A histidine on a β-strand shares this binding site with a helix and a glycine-rich loop. The target is bacterial phosphoribosyl-AMP cyclohydrolase, an enzyme of histidine biosynthesis, and the binder is a 74-residue helical miniprotein. All structures and effects on binding here come from computation, not experiment.

Target sequence: MKEKTYIEADGREGTPVGIEDLKFDDRGLIPAIVQDADTKQVLTLAYMNAESLRRTLAIGQTVFWSRSRQEYWHKGETSGNFQHVTRIIADCDRDALVVLVHPDGPACHLGTVSCFNYPVREEETK

Starting binder: QSELEKLAEEIKFRISILDLVFENRQKMLELMKKQPENYDKYEKNYNHLSEIFEKHYKKLIEDIDKFIEKLKEQ

Modelled complex:
Amino acid sequence: MKEKTYIEADGREGTPVGIEDLKFDDRGLIPAIVQDADTKQVLTLAYMNAESLRRTLAIGQTVFWSRSRQEYWHKGETSGNFQHVTRIIADCDRDALVVLVHPDGPACHLGTVSCFNYPVREEETK
Amino acid sequence: QSELEKLAEEIKFRISILDLVFENRQKMLELMKKQPENYDKYEKNYNHLSEIFEKHYKKLIEDIDKFIEKLKEQ
Repeated sequence: MKEKTYIEADGREGTPVGIEDLKFDDRGLIPAIVQDADTKQVLTLAYMNAESLRRTLAIGQTVFWSRSRQEYWHKGETSGNFQHVTRIIADCDRDALVVLVHPDGPACHLGTVSCFNYPVREEETK
Repeated sequence: QSELEKLAEEIKFRISILDLVFENRQKMLELMKKQPENYDKYEKNYNHLSEIFEKHYKKLIEDIDKFIEKLKEQ
């Protein structure tokens, strides 16, 4: 039996959850933050429905729901840049996910490692 | 007969996984031909998807055997 350890706010193990415990929005979607398992860099934000999450868990690679195309999207299917899942962690309200991955290549459609490259302007120093 | 319905739903889901994995595996073959500069990457992807396919194919056979055995108990 494999034992899983999840860190609570004070470093203690959290209780695992099933798909049925997740809170999907009115469209049946849950946001998924994709993060590099090694560098911890946040790569992209995408969406899953219950079926795409189930597929992700079954194959061990991210499968998203494309809101614009209204279809499933197996990341890497056209580029070969698959994302190999190591962990999926729900937030405290069970309404968002972090998906830790080993990526085969750039996560962003613009060809960059991450989509998050545009800092919001900071306040000037006092 | 909720158990039989559960087994049937598991079989349908597994078939959907096999279809997805097979389709994407075939796309890697196309990429090997179209982009030979990345051949090693696509070959690794192909082999990995083949491992996933084999795993779920074996589970599909097991699920079907369970369904048949459960039908005989009905």

At the outset, the binder's first helix lays Phe13, Ile17 and Leu20 along the target helix, while Asn24 hydrogen-bonds to target His74 and Met28 meets the loop. Its second helix contributes residues from Lys41 to His56. Every mutation is in the binder, and each mutant is compared with the baseline, the best design so far.

Under Ser16Asn/Lys41His, predicted binding is impaired. Asn16, in the first helix, only grazes target Glu51 and Arg55. His41 trades lysine's hydrogen bond to target Asn81 for one to the Gly80 backbone, and binder His48 leaves target His84. Neither mutation can be singled out, and both are dropped.

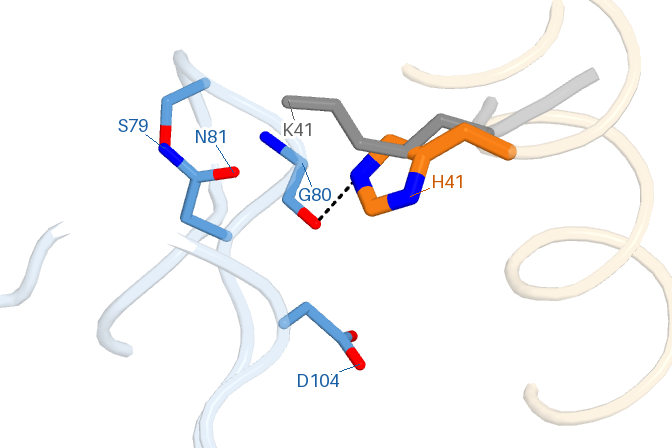
Lys41His near target Gly80, Asn81 and Asp104, with the old side chain gray, the new one orange and target residues blue. In every panel, a dashed line is a polar contact in that particular model; a bond that most other predictions lack is treated as absent in the text.

Predicted binding by the Glu10Ala/Leu20Ala mutant trails the baseline by far. Glu10 only brushes target Arg54 in the baseline, whereas Leu20 rests on Ile59. With both trimmed, the binder cannot be placed reliably, so the cause is uncertain.

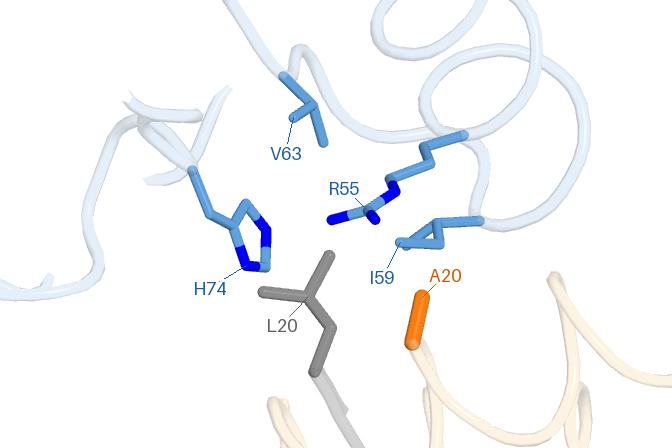
Leu20Ala with target Arg55, Ile59, Val63 and His74.

Following Asn24Trp/Met28Arg, the modelled complex shows weaker binding. Trp24 leans on target Ile59 and His74 but gives up the hydrogen bond to the latter. Arg28 bonds to the target's Glu77 backbone and keeps Phe82, losing Gly80. The indole may be too bulky, or arginine a poorer neighbor than methionine for the phenyl ring.

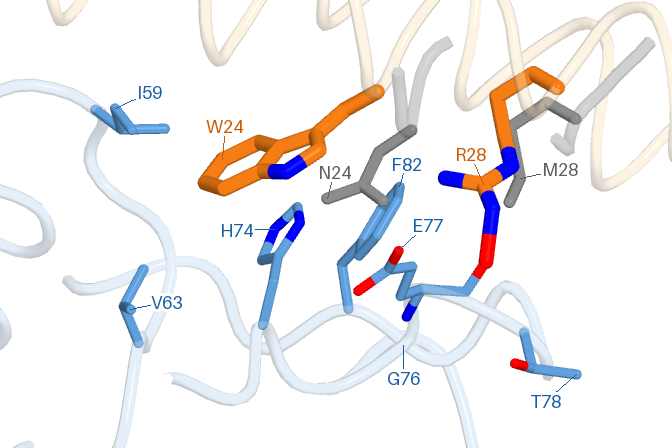
Asn24Trp/Met28Arg with target Ile59, His74, Glu77 and Phe82.

With His48Tyr/Ile52Tyr, the binder is expected to bind less tightly. Both second-helix tyrosines find new partners, Tyr48 adding target Gln61 and Tyr52 hydrogen-bonding to the Leu57 backbone. The binder shifts, however, and its Phe13 loses target Arg55 and Ala58. The rings seem to fit only at the first helix's expense.

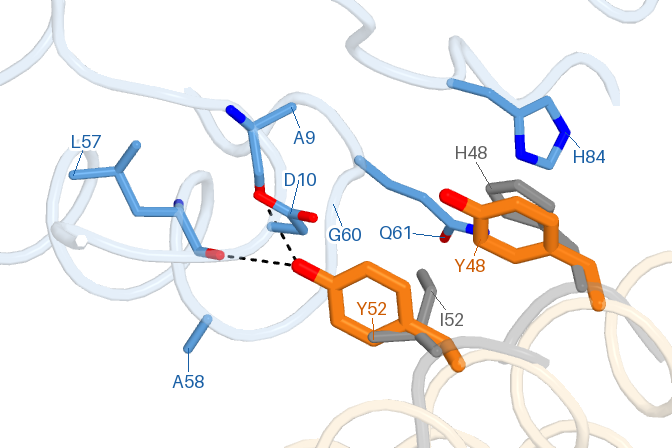
His48Tyr/Ile52Tyr near target Leu57, Gln61 and His84, with the old binder overlaid on the new pose.

Ile52Thr leaves the binder about as sticky toward the target in the model, and the baseline stands. The smaller threonine hardly reaches target Ile59, on which isoleucine rests. Binder Leu49 also loses target Phe82, but a new salt bridge from binder Lys44 to target Asp104 may compensate.

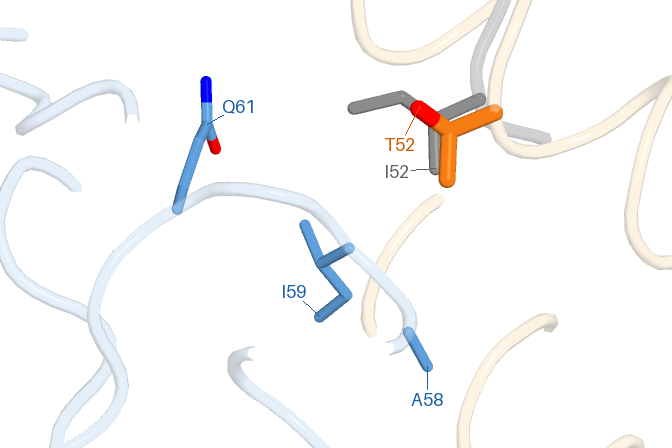
Ile52Thr with target Ala58, Ile59 and Gln61.

Computed binding under Gln26Lys is impaired. Neither side chain at this first-helix position makes lasting contact with the target, so the contacts offer no explanation.

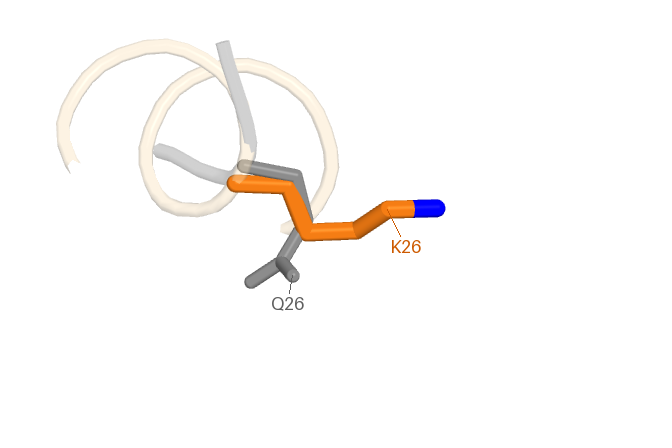
Gln26Lys, with no target residue near enough to draw.

The Leu49Ile mutant falls far behind the baseline in predicted binding. Leucine lies against target Phe82, while isoleucine merely skims Gln61. Since Ile52Thr loses the same contact harmlessly, β-branching may also disturb the second helix or its fit.

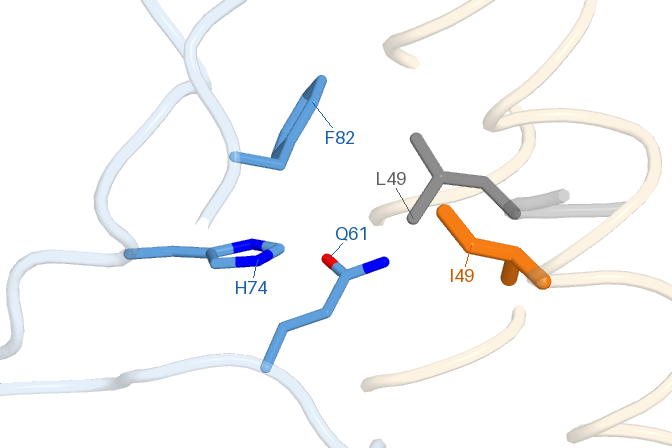
Leu49Ile with target Gln61, His74 and Phe82.

Following Leu20Gly, the complex shows poorer predicted binding. Glycine loses leucine's contact with target Ile59 and offers no replacement. Its flexibility may also loosen the first helix.

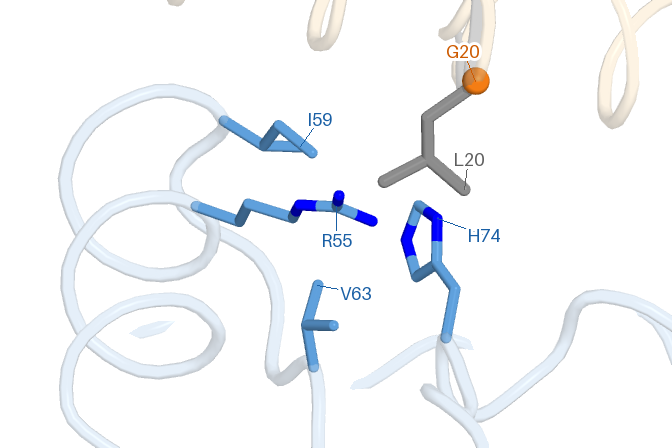
Leu20Gly with target Arg55, Ile59, Val63 and His74.

With Leu20Asp, the binder appears in the model to bind more tightly. Aspartate exchanges the nonpolar contact with target Ile59 for a hydrogen bond to His74, whose imidazole is a natural partner for a carboxylate. Binder Asn24 also settles against target His74 and Phe82, and binder Lys27 against Glu77. Reaching the histidine seems to be worth the exchange, and this mutant becomes the baseline.

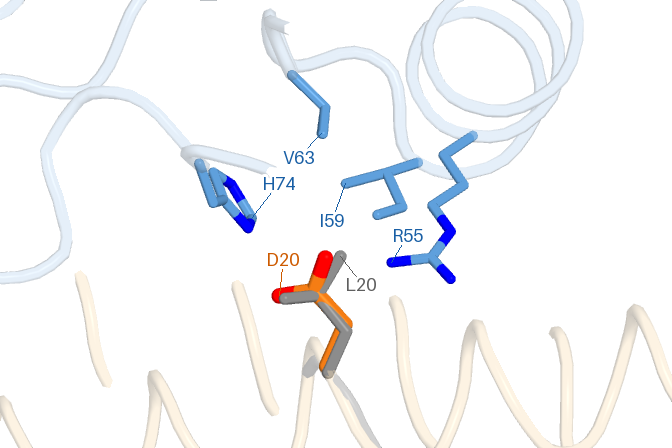
Leu20Asp with target Arg55, Ile59, Val63 and His74.

Asn24Glu/His48Arg renders the binder far less sticky in the prediction. Arg48 simply retains the contact with target His84. Glu24 still hydrogen-bonds to target His74, but binder Asp20 loses its own hold there, and the new carboxylate sits close to target Glu77. Competition for the histidine and charge repulsion are both plausible costs.

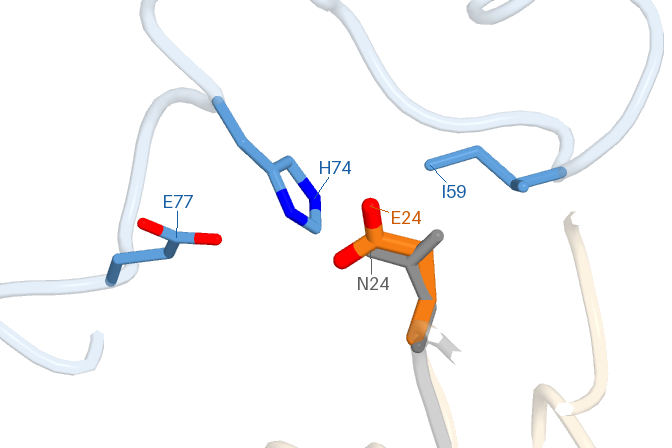
Asn24Glu near target Ile59, His74 and Glu77, with the old binder overlaid on the new pose.

Under Phe13Glu/Ile52Ser, modelled binding is severely impaired. The baseline's phenyl ring lies across target Glu51, Arg54, Arg55 and Ala58, whereas Glu13 finds no stable partner. The binder adopts a different pose, with Ser52 bonded to the target's Glu77 backbone, away from Ile59. As threonine is tolerated at 52, the lost ring is the likelier cause.

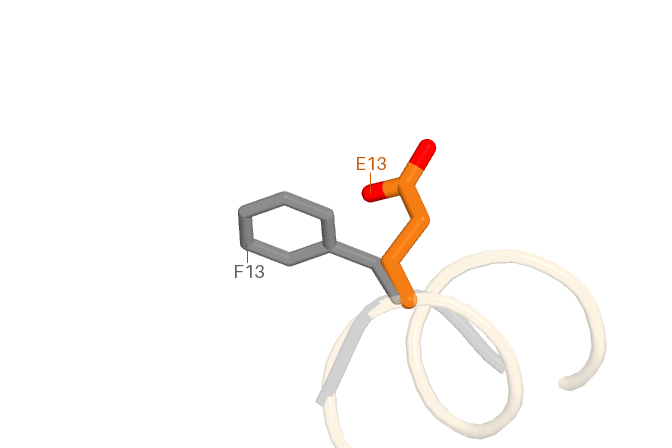
Phe13Glu, with the old binder overlaid on the new pose and no target residue near enough to draw.

Predicted binding by the Asp20Ser/Lys41Ser mutant lags far behind the baseline. Ser20 only grazes target His74, and Ser41 gives up target Gly80 and Asn81. Both shorter side chains forfeit hydrogen bonds, and this mutant alone cannot apportion the cost.

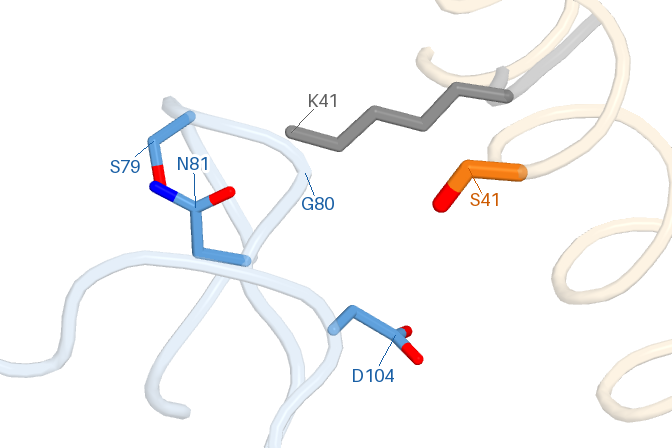
Lys41Ser with target Ser79, Gly80, Asn81 and Asp104.

Following Lys27Asn/Leu31Asn, the complex shows improved computed binding. In the baseline, these first-helix residues meet the target loop without hydrogen bonds, Lys27 lying on Glu77 and Leu31 brushing Thr78 to Gly80. Now Asn27 bonds to the backbone of Glu77 and Asn31 to that of Thr78. Amides suit a loop's exposed peptide groups, which may explain the joint gain. Both mutations enter the baseline.

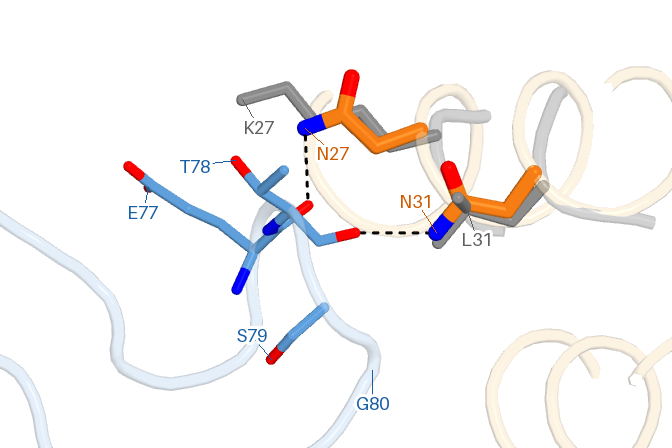
Lys27Asn/Leu31Asn along the target loop from Glu77 to Gly80.

With Asp20Met/Asn24Ala, the binder is predicted to bind more tightly. Both hydrogen bonds to target His74 disappear, but Met20 spreads over target Arg55, Ile59, Val63 and His74, while Ala24 stays against Glu77 and Phe82. Long, flexible methionine seems to reach both leucine's and aspartate's partners, perhaps using room that alanine frees. The pair is carried forward, although binder Glu23 now sits near the like-charged target Glu77.

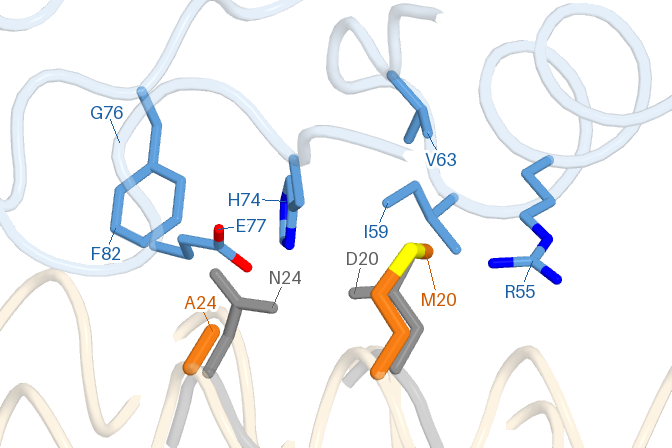
Asp20Met/Asn24Ala with target Arg55, Ile59, Val63, His74, Glu77 and Phe82.

Ala24Ser/Lys41Ala makes the modelled binder neither noticeably more nor less sticky, so the baseline stays. Ser24 restores a hydrogen bond to target His74, while Ala41 loses Gly80 and Asn81. The effects may cancel, or both may be small, which would point to position 20 as the main loss in Asp20Ser/Lys41Ser.

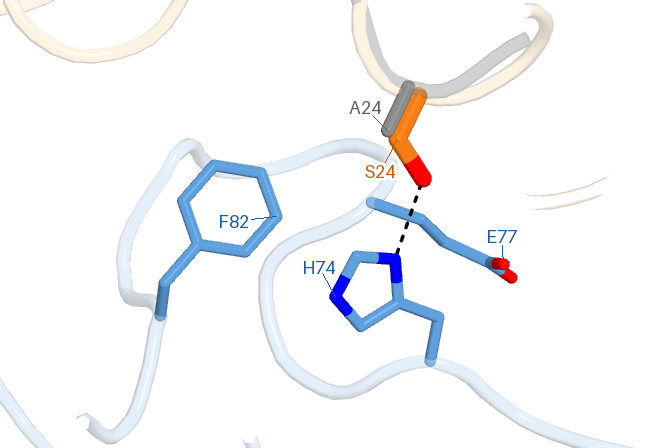
Ala24Ser with target His74, Glu77 and Phe82.

Under Phe13Arg/Asn31Gln, predicted binding is impaired. Gln31 preserves the bond to the target's Thr78 backbone. Arg13 forms a salt bridge with target Glu51 but approaches the positive Arg54, which loses the salt bridge it has by now with binder Glu10. Binder Ile17 also leaves target Ile59. Again, a charge seems a poor substitute for the ring.

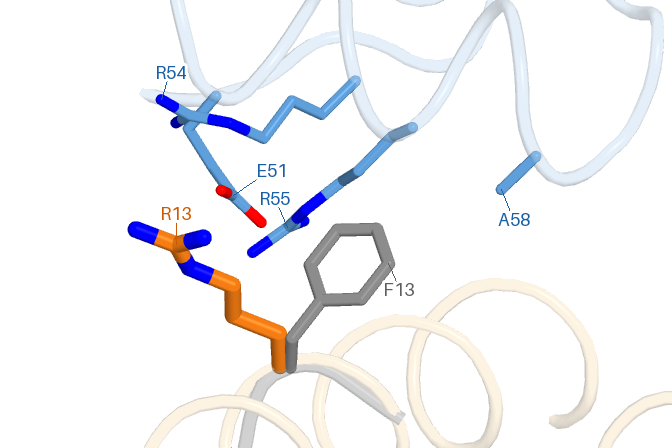
Phe13Arg with target Glu51, Arg54, Arg55 and Ala58.

The best design overall is the starting binder with Leu20Met/Asn24Ala/Lys27Asn/Leu31Asn. It is predicted to bind far better than the original, through a confidently modelled interface.

Final binder: QSELEKLAEEIKFRISILDMVFEARQNMLENMKKQPENYDKYEKNYNHLSEIFEKHYKKLIEDIDKFIEKLKEQ

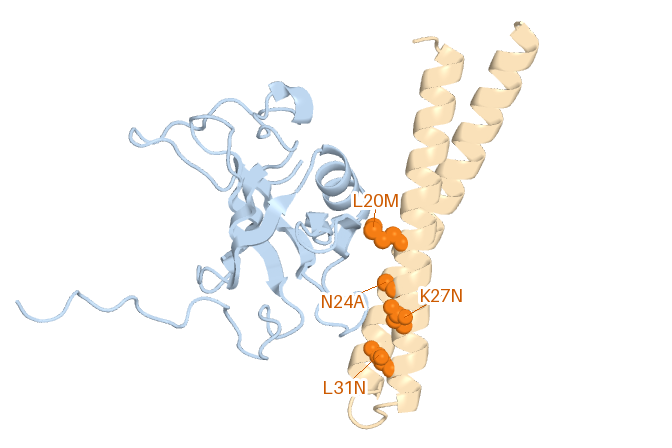
The final complex, with the target pale blue, the binder pale orange and the side chains changed from the start as orange spheres.

Against this target, the predictions favor nonpolar cover for its helix and short polar groups for its loop. Binder Phe13 and Ile17 lie along the helix, with Glu10 pairing with target Arg54. Position 20 does best with a side chain that reaches target His74, especially methionine accompanied by a small residue at 24. Asparagines at 27 and 31 hydrogen-bond to the loop backbone, and Met28 and Leu49 rest on target Phe82.

The models disfavor a charge at 13, a very short side chain at 20, tryptophan or glutamate at 24, and paired tyrosines at 48 and 52, though most of that evidence comes from double mutants. Isoleucine at 49 and lysine at 26 each lower predicted binding on their own. Extra hydrogen bonds bring no predicted benefit in mutants that also unseat the first helix's contacts.